# Designing a minibinder for a Gemmataceae carboxypeptidase regulatory-like domain

The target is a carboxypeptidase regulatory-like domain-containing protein from Gemmataceae, possibly just one domain of it.

Target sequence: MANFKFPRRFLRGFLGLALVFTGTACSQDSRTPVYPVQGELRYRGKPVAGAWVVFHATQGDRLRALKPFGKTDASGAFQLRTYEGTDGAPAAEYAVTVTWPGPIPKGDPDATEGPDQFRGRYADPTQSKWKVRIEPGENRLPRMDLESADRPG

Its site combines strand residues, including W52, V54, H56 and F69, with loops that include L63 to P68, R81 to E84 and D110 to E113. The binder has 68 residues and initially no reliable pose on the target.

Starting binder sequence: EEFDEEMLKELSGFSERYKPEFINFLSQYDLGDEEFKKEFRKFYKKFPKKFRRFLRKFFRRYFRKFLQ

Predicted starting complex, target first:
């Protein structure tokens, strides 16, 4: 029976969670429902292959929010994954970010990608121009056209 | 507040590819769950060596706080 000093620290973050967890998490299927999402990405009018697209919830607890994500194929198309496969995303509003890795260094077998070819231009969810609403059912997103030549180089 | 800021800063230093996979995996389980331990051992091996080092640091720090 800890003194009240400790409960105050835990109350700020996790008191209810810690104490309630003693009630056993025996229930399964507590996963947030997800719905299929398909999209397409272009940069300066051309498909962007091998780019990572990440969806950042604009509401709720950002630290615990699920982050649906996908990788574009050769046509610039992507399908989102939250838990497994291409299961989609929870119904919510999202800010979309994109990173586009460069060539993998051949001399490092542990490297899985090179640096972002967009240099972080599309990687900050608070600066994203693409706000997307996902709803129950099928979600076929409008094509995302990353405009191009606003930056040098 | 100070609980998550240090961890977010460390995590922000990795590719946007690994953050979603890690966060989404954690959201499926309670850390004390036997299913979590089993699935984490499989999931952990899928990451590159540098990110596995981060995961080890993260869980040592997180488990310490959780046990305290």
């Amino acid at each position: 029976m800890a003194n009240f000093k400790f409960p105050r620290r835990f109350l700020r973050g996790f008191l209810g969670l810690a104490l309630v967890f003693t009630g056993t998490a025996c229930s399964q299927d507590s996963r947030t429902p997800v719905y299929p999402v398909q999209g397409e990405l272009r940069y300066r009018g051309k498909p962007v292959a091998g780019a990572w697209v990440v969806f950042h919830a604009t509401q709720g607890d950002r630290l615990r929010a699920l982050k649906p994500f996908g990788k574009t194929d050769a046509s610039g198309a992507f399908q989102l994954r939250t838990y497994e496969g291409t299961d989609g995303a929870p119904a919510a509003e999202y800010a979309v970010t994109v990173t586009w890795p460069g060539p993998i260094p051949k001399g490092d077998p542990d490297a899985t990608e090179g640096p972002d070819q967009f240099r972080g231009r599309y990687a900050d969810p608070t600066q994203s121009k693409w706000k997307v609403r996902i709803e129950p059912g099928e979600n076929r997103l409008p094509r995302m056209d990353l405009e191009s030549a606003d930056r040098p180089g | 507040e100070e609980f998550d800021e240090e961890m977010l800063k460390e995590l922000s230093g990795f590719s946007e590819r690994y953050k979603p996979e890690f966060i989404n995996f954690l959201s499926q389980y309670d850390l004390g769950d036997e299913e979590f331990k089993k699935e984490f051992r499989k999931f952990y091996k899928k990451f590159p060596k540098k990110f596995r080092r981060f995961l080890r640091k993260f869980f040592r720090r997180y488990f310490r706080k959780f046990l305290q």

All structures and effects described here are a model's predictions, plausible but untested by experiment. Each round mutates the working design, meaning the best binder so far.

## Round 1: E1->Y/P20->I/N24->E/Q28->M

How do one N-terminal mutation and three in helix 2 fare together?

Result: The variant comes out behind in the prediction and is dropped. Neither version docks convincingly, so contacts cannot explain the loss.

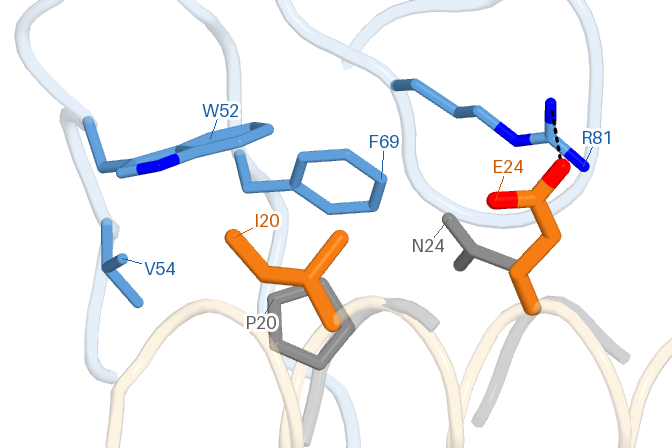
P20->I and N24->E, with old side chains gray, new ones orange, and target W52, V54, F69 and R81 blue. Dashes in these pictures mark polar contacts in a single prediction; the discussion ignores those that don't recur across predictions.

## Round 2: S27->G

What does removing a side chain from helix 2 do?

Result: The mutation is predicted to be neutral and is not kept. Glycine generally makes helices more flexible, but the binder lacks a settled pose either way.

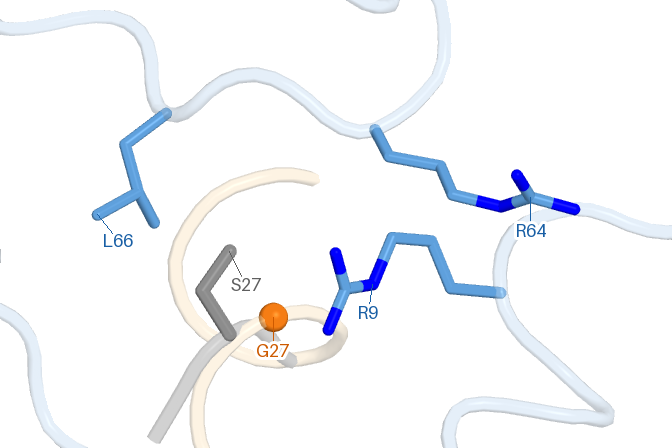
S27->G with target R9, R64 and L66.

## Round 3: E16->N

What if an acid in helix 2 becomes a shorter amide?

Result: The prediction hardly moves, and E16 stays. There is still no dependable interface against which to judge the chemistry.

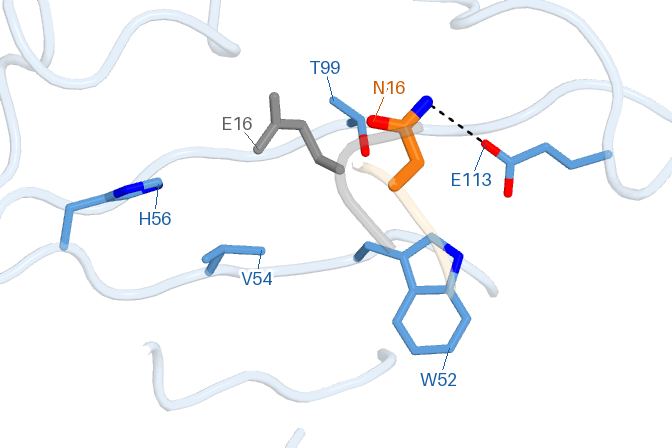
E16->N with target W52, V54, H56, T99 and E113.

## Round 4: F3->I

How does a branched side chain compare with a ring in the N-terminal loop?

Result: The variant scores about level and is set aside. I3 only grazes target L63.

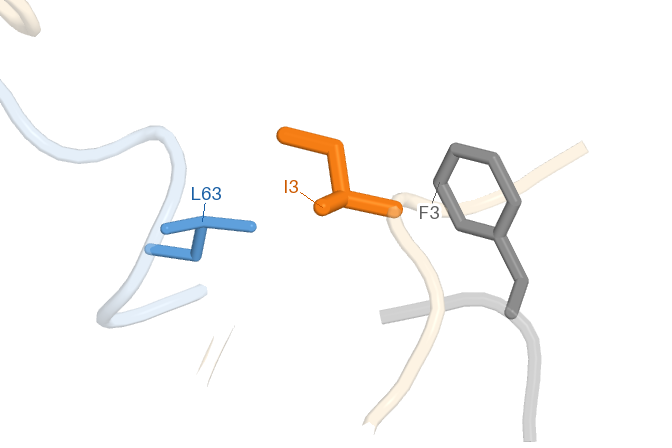
F3->I with target L63.

## Round 5: F3->I/P20->A

What happens when the same mutation is paired with alanine in helix 2?

Result: This pair is predicted to bind far better and becomes the working design. A pose emerges in which A20 rests against target K67 and F69, while I3 brushes target R64.

Since F3->I alone did little, P20->A probably drives the gain, alone or in combination. Proline disrupts helices, whereas alanine favors them and fits tight spaces. The isoleucine of round 1 may have been too bulky, though its companion mutations cloud that comparison.

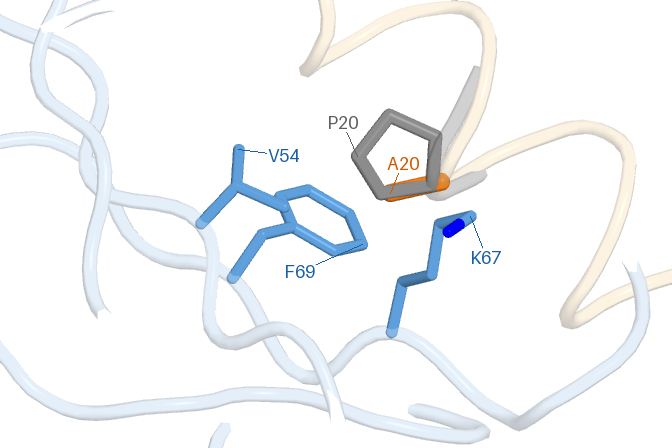
P20->A with target V54, K67 and F69.

## Round 6: E21->Q/K50->F

What follows from removing a charge from each of helices 2 and 4?

Result: Predicted binding is about the same, and neither mutation is kept. The pose shifts, and Q21 still lies against target F69 but lacks E21's salt bridge to target R81, suggesting that the bridge is dispensable. Position 50 makes no lasting contact either way.

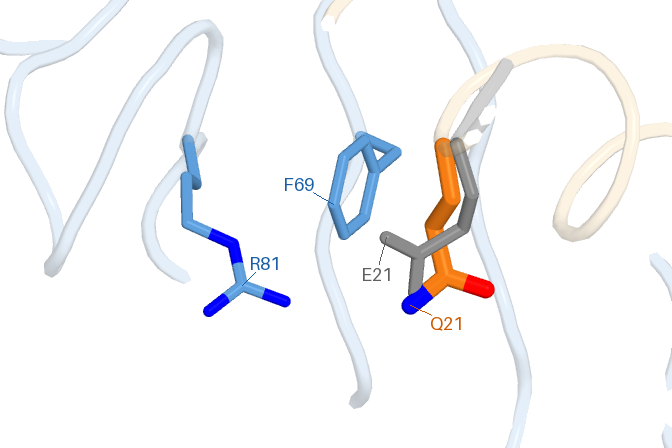
E21->Q with target F69 and R81.

## Round 7: Q28->K

How does a positive charge fare farther along helix 2?

Result: Lysine is predicted to strengthen binding and is carried forward. Q28 hydrogen-bonded to target R31 and leaned on target Y83. K28 keeps the Y83 packing and bonds to that residue's backbone instead, an arrangement its long, amine-tipped chain may suit.

The gain may also come from elsewhere. Binder L8 now meets target L63 and the K49 backbone bonds to target D110, although P48 loses touch with target T112.

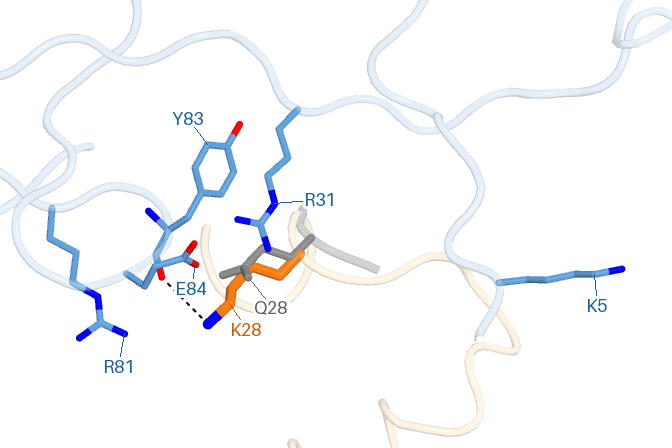
Q28->K with target R31, R81, Y83 and E84.

## Round 8: E16->N

What does this mutation do in the current working design?

Result: This time it comes out ahead in the prediction and is adopted. E16 lay against target V54, H56 and P125. N16 retains V54 and H56 and hydrogen-bonds to target T97 and the backbone of A123.

A compact, uncharged residue probably suits this partly nonpolar patch better than a long acid. The contrast with round 3 suggests that the benefit requires a docked binder.

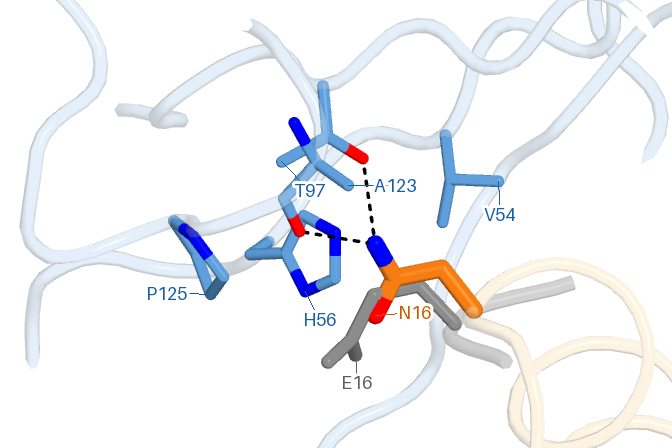
E16->N with target V54, H56, T97, A123 and P125.

## Round 9: E1->D

What if the N-terminal acid is shortened?

Result: The change is predicted to be neutral, so E1 remains. E1 packed against target R64 and formed a salt bridge with it, while D1 finds no stable partner. Binder E5 also loses its bridge to R64, so these charge pairs appear to contribute little.

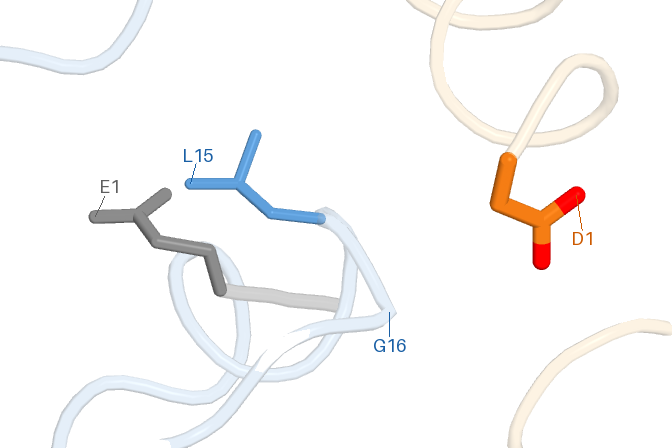
E1->D with target L15 and G16.

## Round 10: E1->Q/N16->P/K28->Q/K50->R

How do mutations spread across the N terminus and helices 2 and 4 combine?

Result: The set is predicted to weaken binding and is discarded. Q1 lets go of target R64, and P16 retains only target V54. Q28 still leans on target Y83 but loses the backbone bond, along with a salt bridge that K28 makes to target E84 in the working design. R50 loses a faint touch on target D110. No single loss can be blamed.

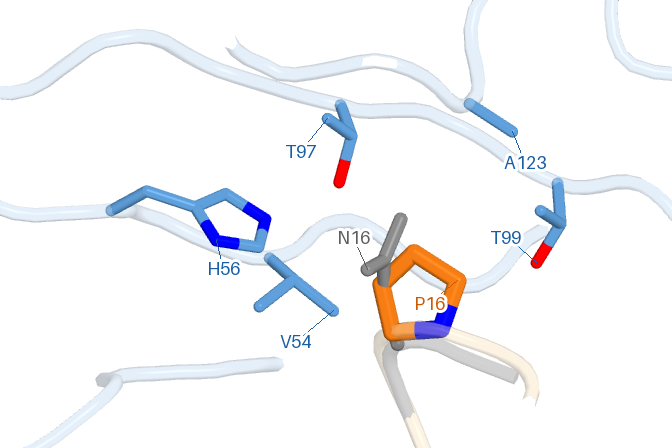
N16->P with target V54, H56, T97, T99 and A123.

## Round 11: E5->D/S12->L/K19->Q/F58->W

What is the effect of mutating helices 1, 2 and 4 at once?

Result: The variant scores above the working design and replaces it. L12 packs against target L63, where serine had no steady contact. Q19 settles against target K67, which K19 barely reached, and binder I23 gains contact there too. D5 preserves the salt bridge to target R64, and position 58 stays out of the interface.

Added hydrophobic contact and less repulsion between lysines are both plausible causes, but neither is isolated.

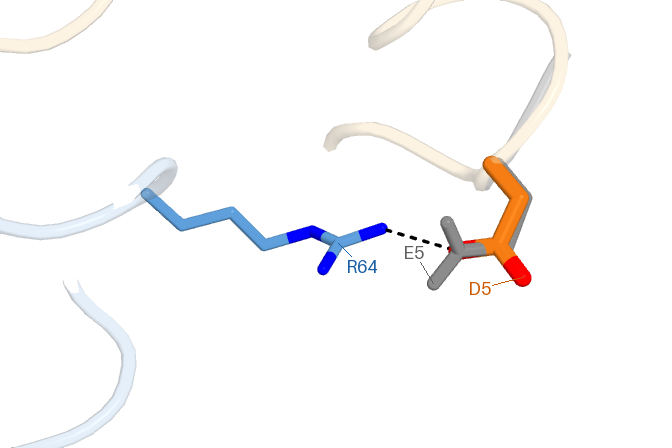
E5->D with target R64.

## Round 12: P48->R

What happens when arginine replaces the loop proline just before helix 4?

Result: The mutation is predicted to be strongly deleterious and is rejected. P48 rested on target T112, and with arginine the binder has no reliable pose. That contact vanished without apparent harm in round 7, so proline may matter more for shaping the loop, or arginine may simply fit badly.

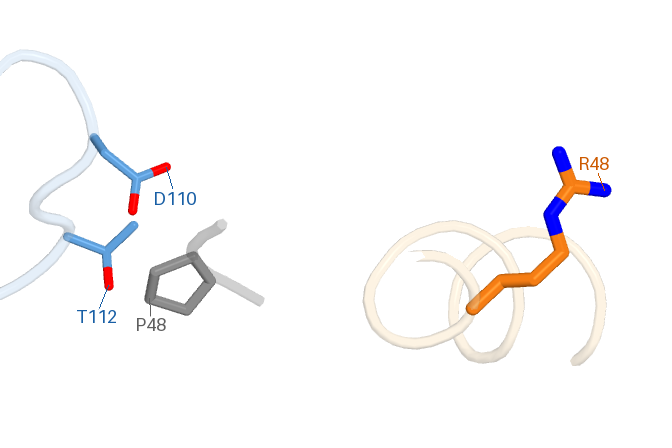
P48->R with target D110 and T112.

## Round 13: K49->R

How does a different basic residue fare at the start of helix 4?

Result: The two come out about even in the prediction, and K49 stays. Both pack against target D110. Arginine trades a backbone hydrogen bond to that residue for a salt bridge, apparently an equal exchange.

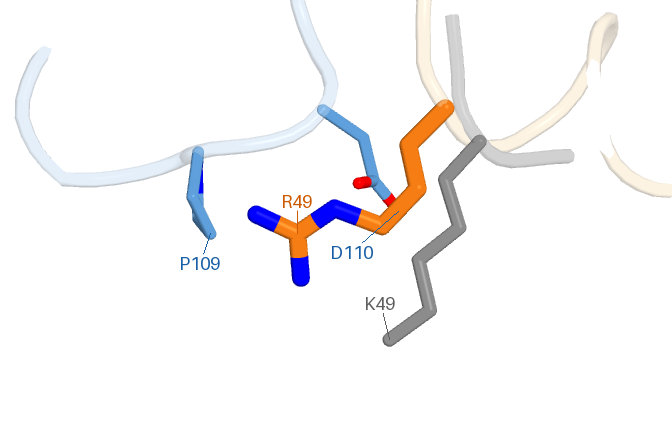
K49->R with target P109 and D110.

## Round 14: Q19->W/N24->V/K28->E/K49->Q

What do three mutations in helix 2 and one in helix 4 do?

Result: The variant is predicted to bind far worse and is dropped. V24 touches target Y83 but gives up N24's hydrogen bonds to the backbone of target K67 and T82, which its side chain cannot make. E28 abandons target Y83 and E84 to pair with R31. W19 adds contact with target L63, and Q49 keeps only the backbone bond to target D110.

The pose shifts, and binder I3, D5 and L8 all lose target R64. The new contacts evidently fail to compensate, though the responsible mutation is uncertain.

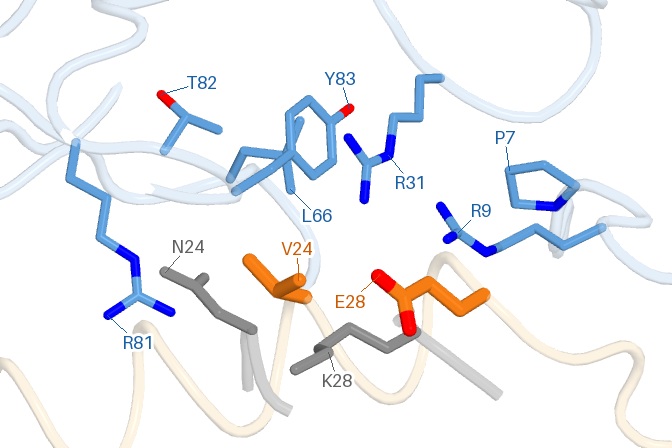
N24->V and K28->E with target R31, L66, R81, T82 and Y83.

## Round 15: D5->E

What if the acid in helix 1 regains its original length?

Result: Predicted binding is essentially unchanged, and D5 is retained. Either acid pairs with target R64, which suggests that the gain in round 11 came from the other mutations.

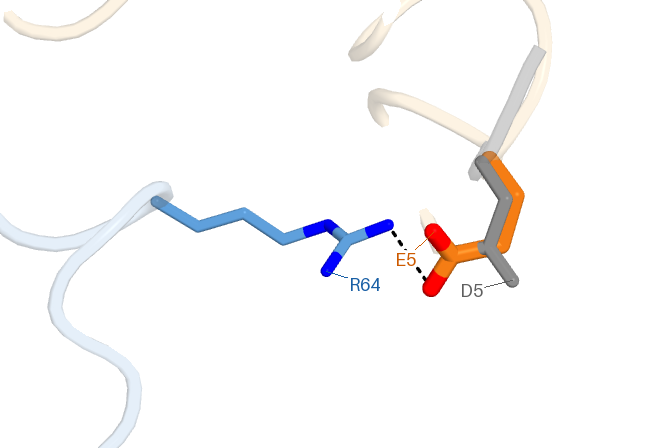
D5->E with target R64.

## Round 16: Y18->D/I23->F/K28->V/R52->E

How do two new acids and two hydrophobic substitutions in helices 2 and 4 fare?

Result: This combination scores below the working design and is not kept. F23 keeps target R64 but trades K67 for L63. V28 touches target Y83 yet cannot form lysine's hydrogen bond or salt bridge. D18 loses a slight contact with target T112, and binder position 52 has no steady partner either way. The lost polar bonds may contribute, but the mutations cannot be separated.

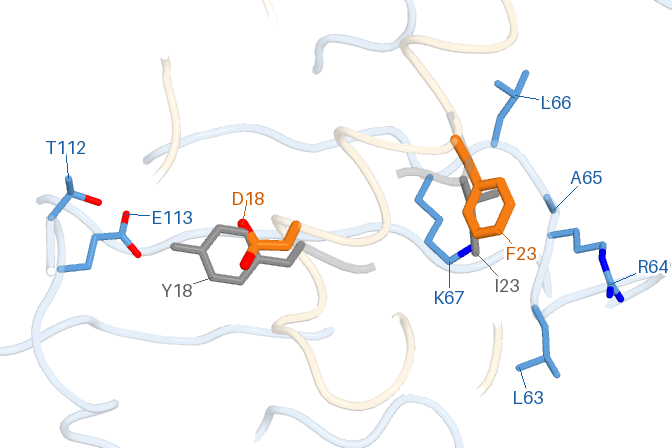
I23->F and Y18->D with target L63, R64, K67, T112 and E113.

## Round 17: D5->E/N16->P/K28->Q/F59->Y

What happens when previously tried mutations are joined by a tyrosine in helix 4?

Result: The set is predicted to be neutral and is not adopted. P16 lacks asparagine's hydrogen bonds but packs against target V54, H56 and A123. Q28 keeps only its packing on target Y83, E5 still pairs with target R64, and Y59 makes no stable contact.

Elsewhere, binder Y18 gains a hydrogen bond to target E113 and binder R52 a salt bridge to target D110, which may offset the losses. N16->P and K28->Q, both present in round 10, are therefore tolerable in some settings.

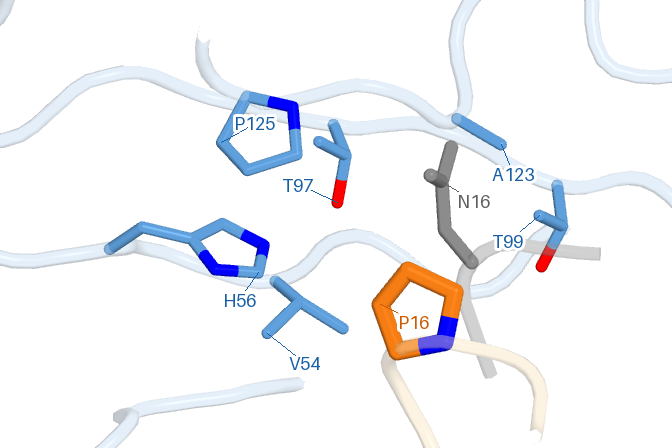
N16->P with target V54, H56, T97, A123 and P125.

## Round 18: N16->S

How does a still smaller polar residue fare here?

Result: Serine scores about the same, so N16 remains. S16 packs against target V54 and hydrogen-bonds to H56, giving up the bonds to T97 and A123. Compact size and lack of charge seem to matter more than any particular bond.

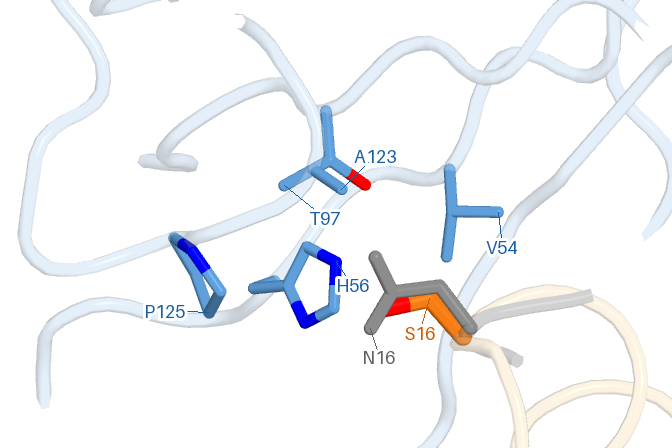
N16->S with target V54, H56, T97, A123 and P125.

## Round 19: E1->Q/R17->V

What does removing charges from the N terminus and helix 2 do?

Result: The variant ties in the prediction and is left aside. Q1 replaces the salt bridge to target R64 with a hydrogen bond and packing. V17 loses the bridge to target E113 but still sits against target W52 and F69, suggesting that nonpolar contact is this position's main role.

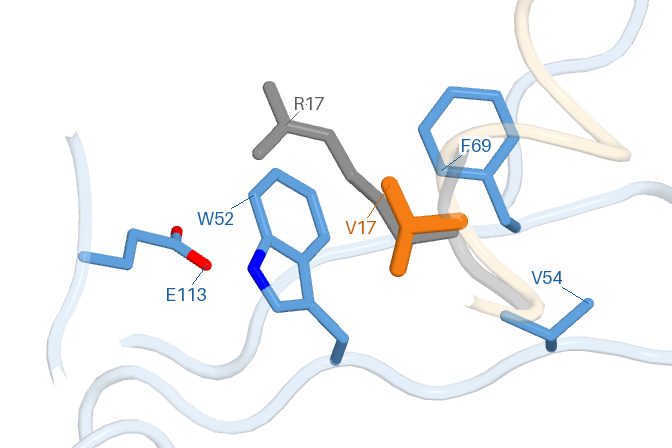
R17->V with target W52, V54, F69 and E113.

## The final design

The best design is the one from round 11. It carries F3->I/E5->D/S12->L/E16->N/K19->Q/P20->A/Q28->K/F58->W, has a confidently modelled interface, and is predicted to bind far better than the start.

Final binder sequence: EEIDDEMLKELLGFSNRYQAEFINFLSKYDLGDEEFKKEFRKFYKKFPKKFRRFLRKWFRRYFRKFLQ

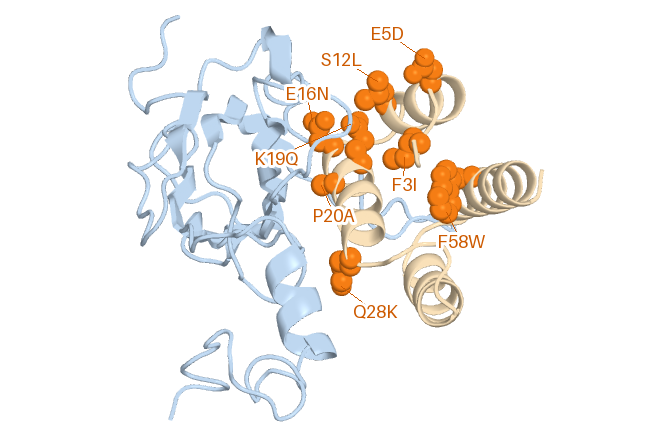
The final complex, with the target pale blue, the binder pale orange, and side chains that differ from the start as orange spheres.

## What this target wants from a binder

The predictions favor an interface carried by binder helix 2. They favor a small, helix-forming residue at 20 against target K67 and F69, a compact, uncharged one at 16 against target V54 and H56, and a side chain at 17 that can pack on target W52 and F69. Lysine at 28 suits target Y83 and E84. N24, which bonds to the target backbone, also looks worth keeping, as do Q19 and I23 beside target K67, though none was tested alone.

On the flanks, the modelled complex places binder L8 and L12 against target L63, and P48 and K49 against target T112 and D110. Salt bridges from positions 1, 5, 17 and 21 appear optional.

The predictions argue most clearly against proline at 20, arginine at 48 and, once the binder docks, glutamate at 16. Less certainly, they discourage combinations that strip the polar bonds from 24 and 28.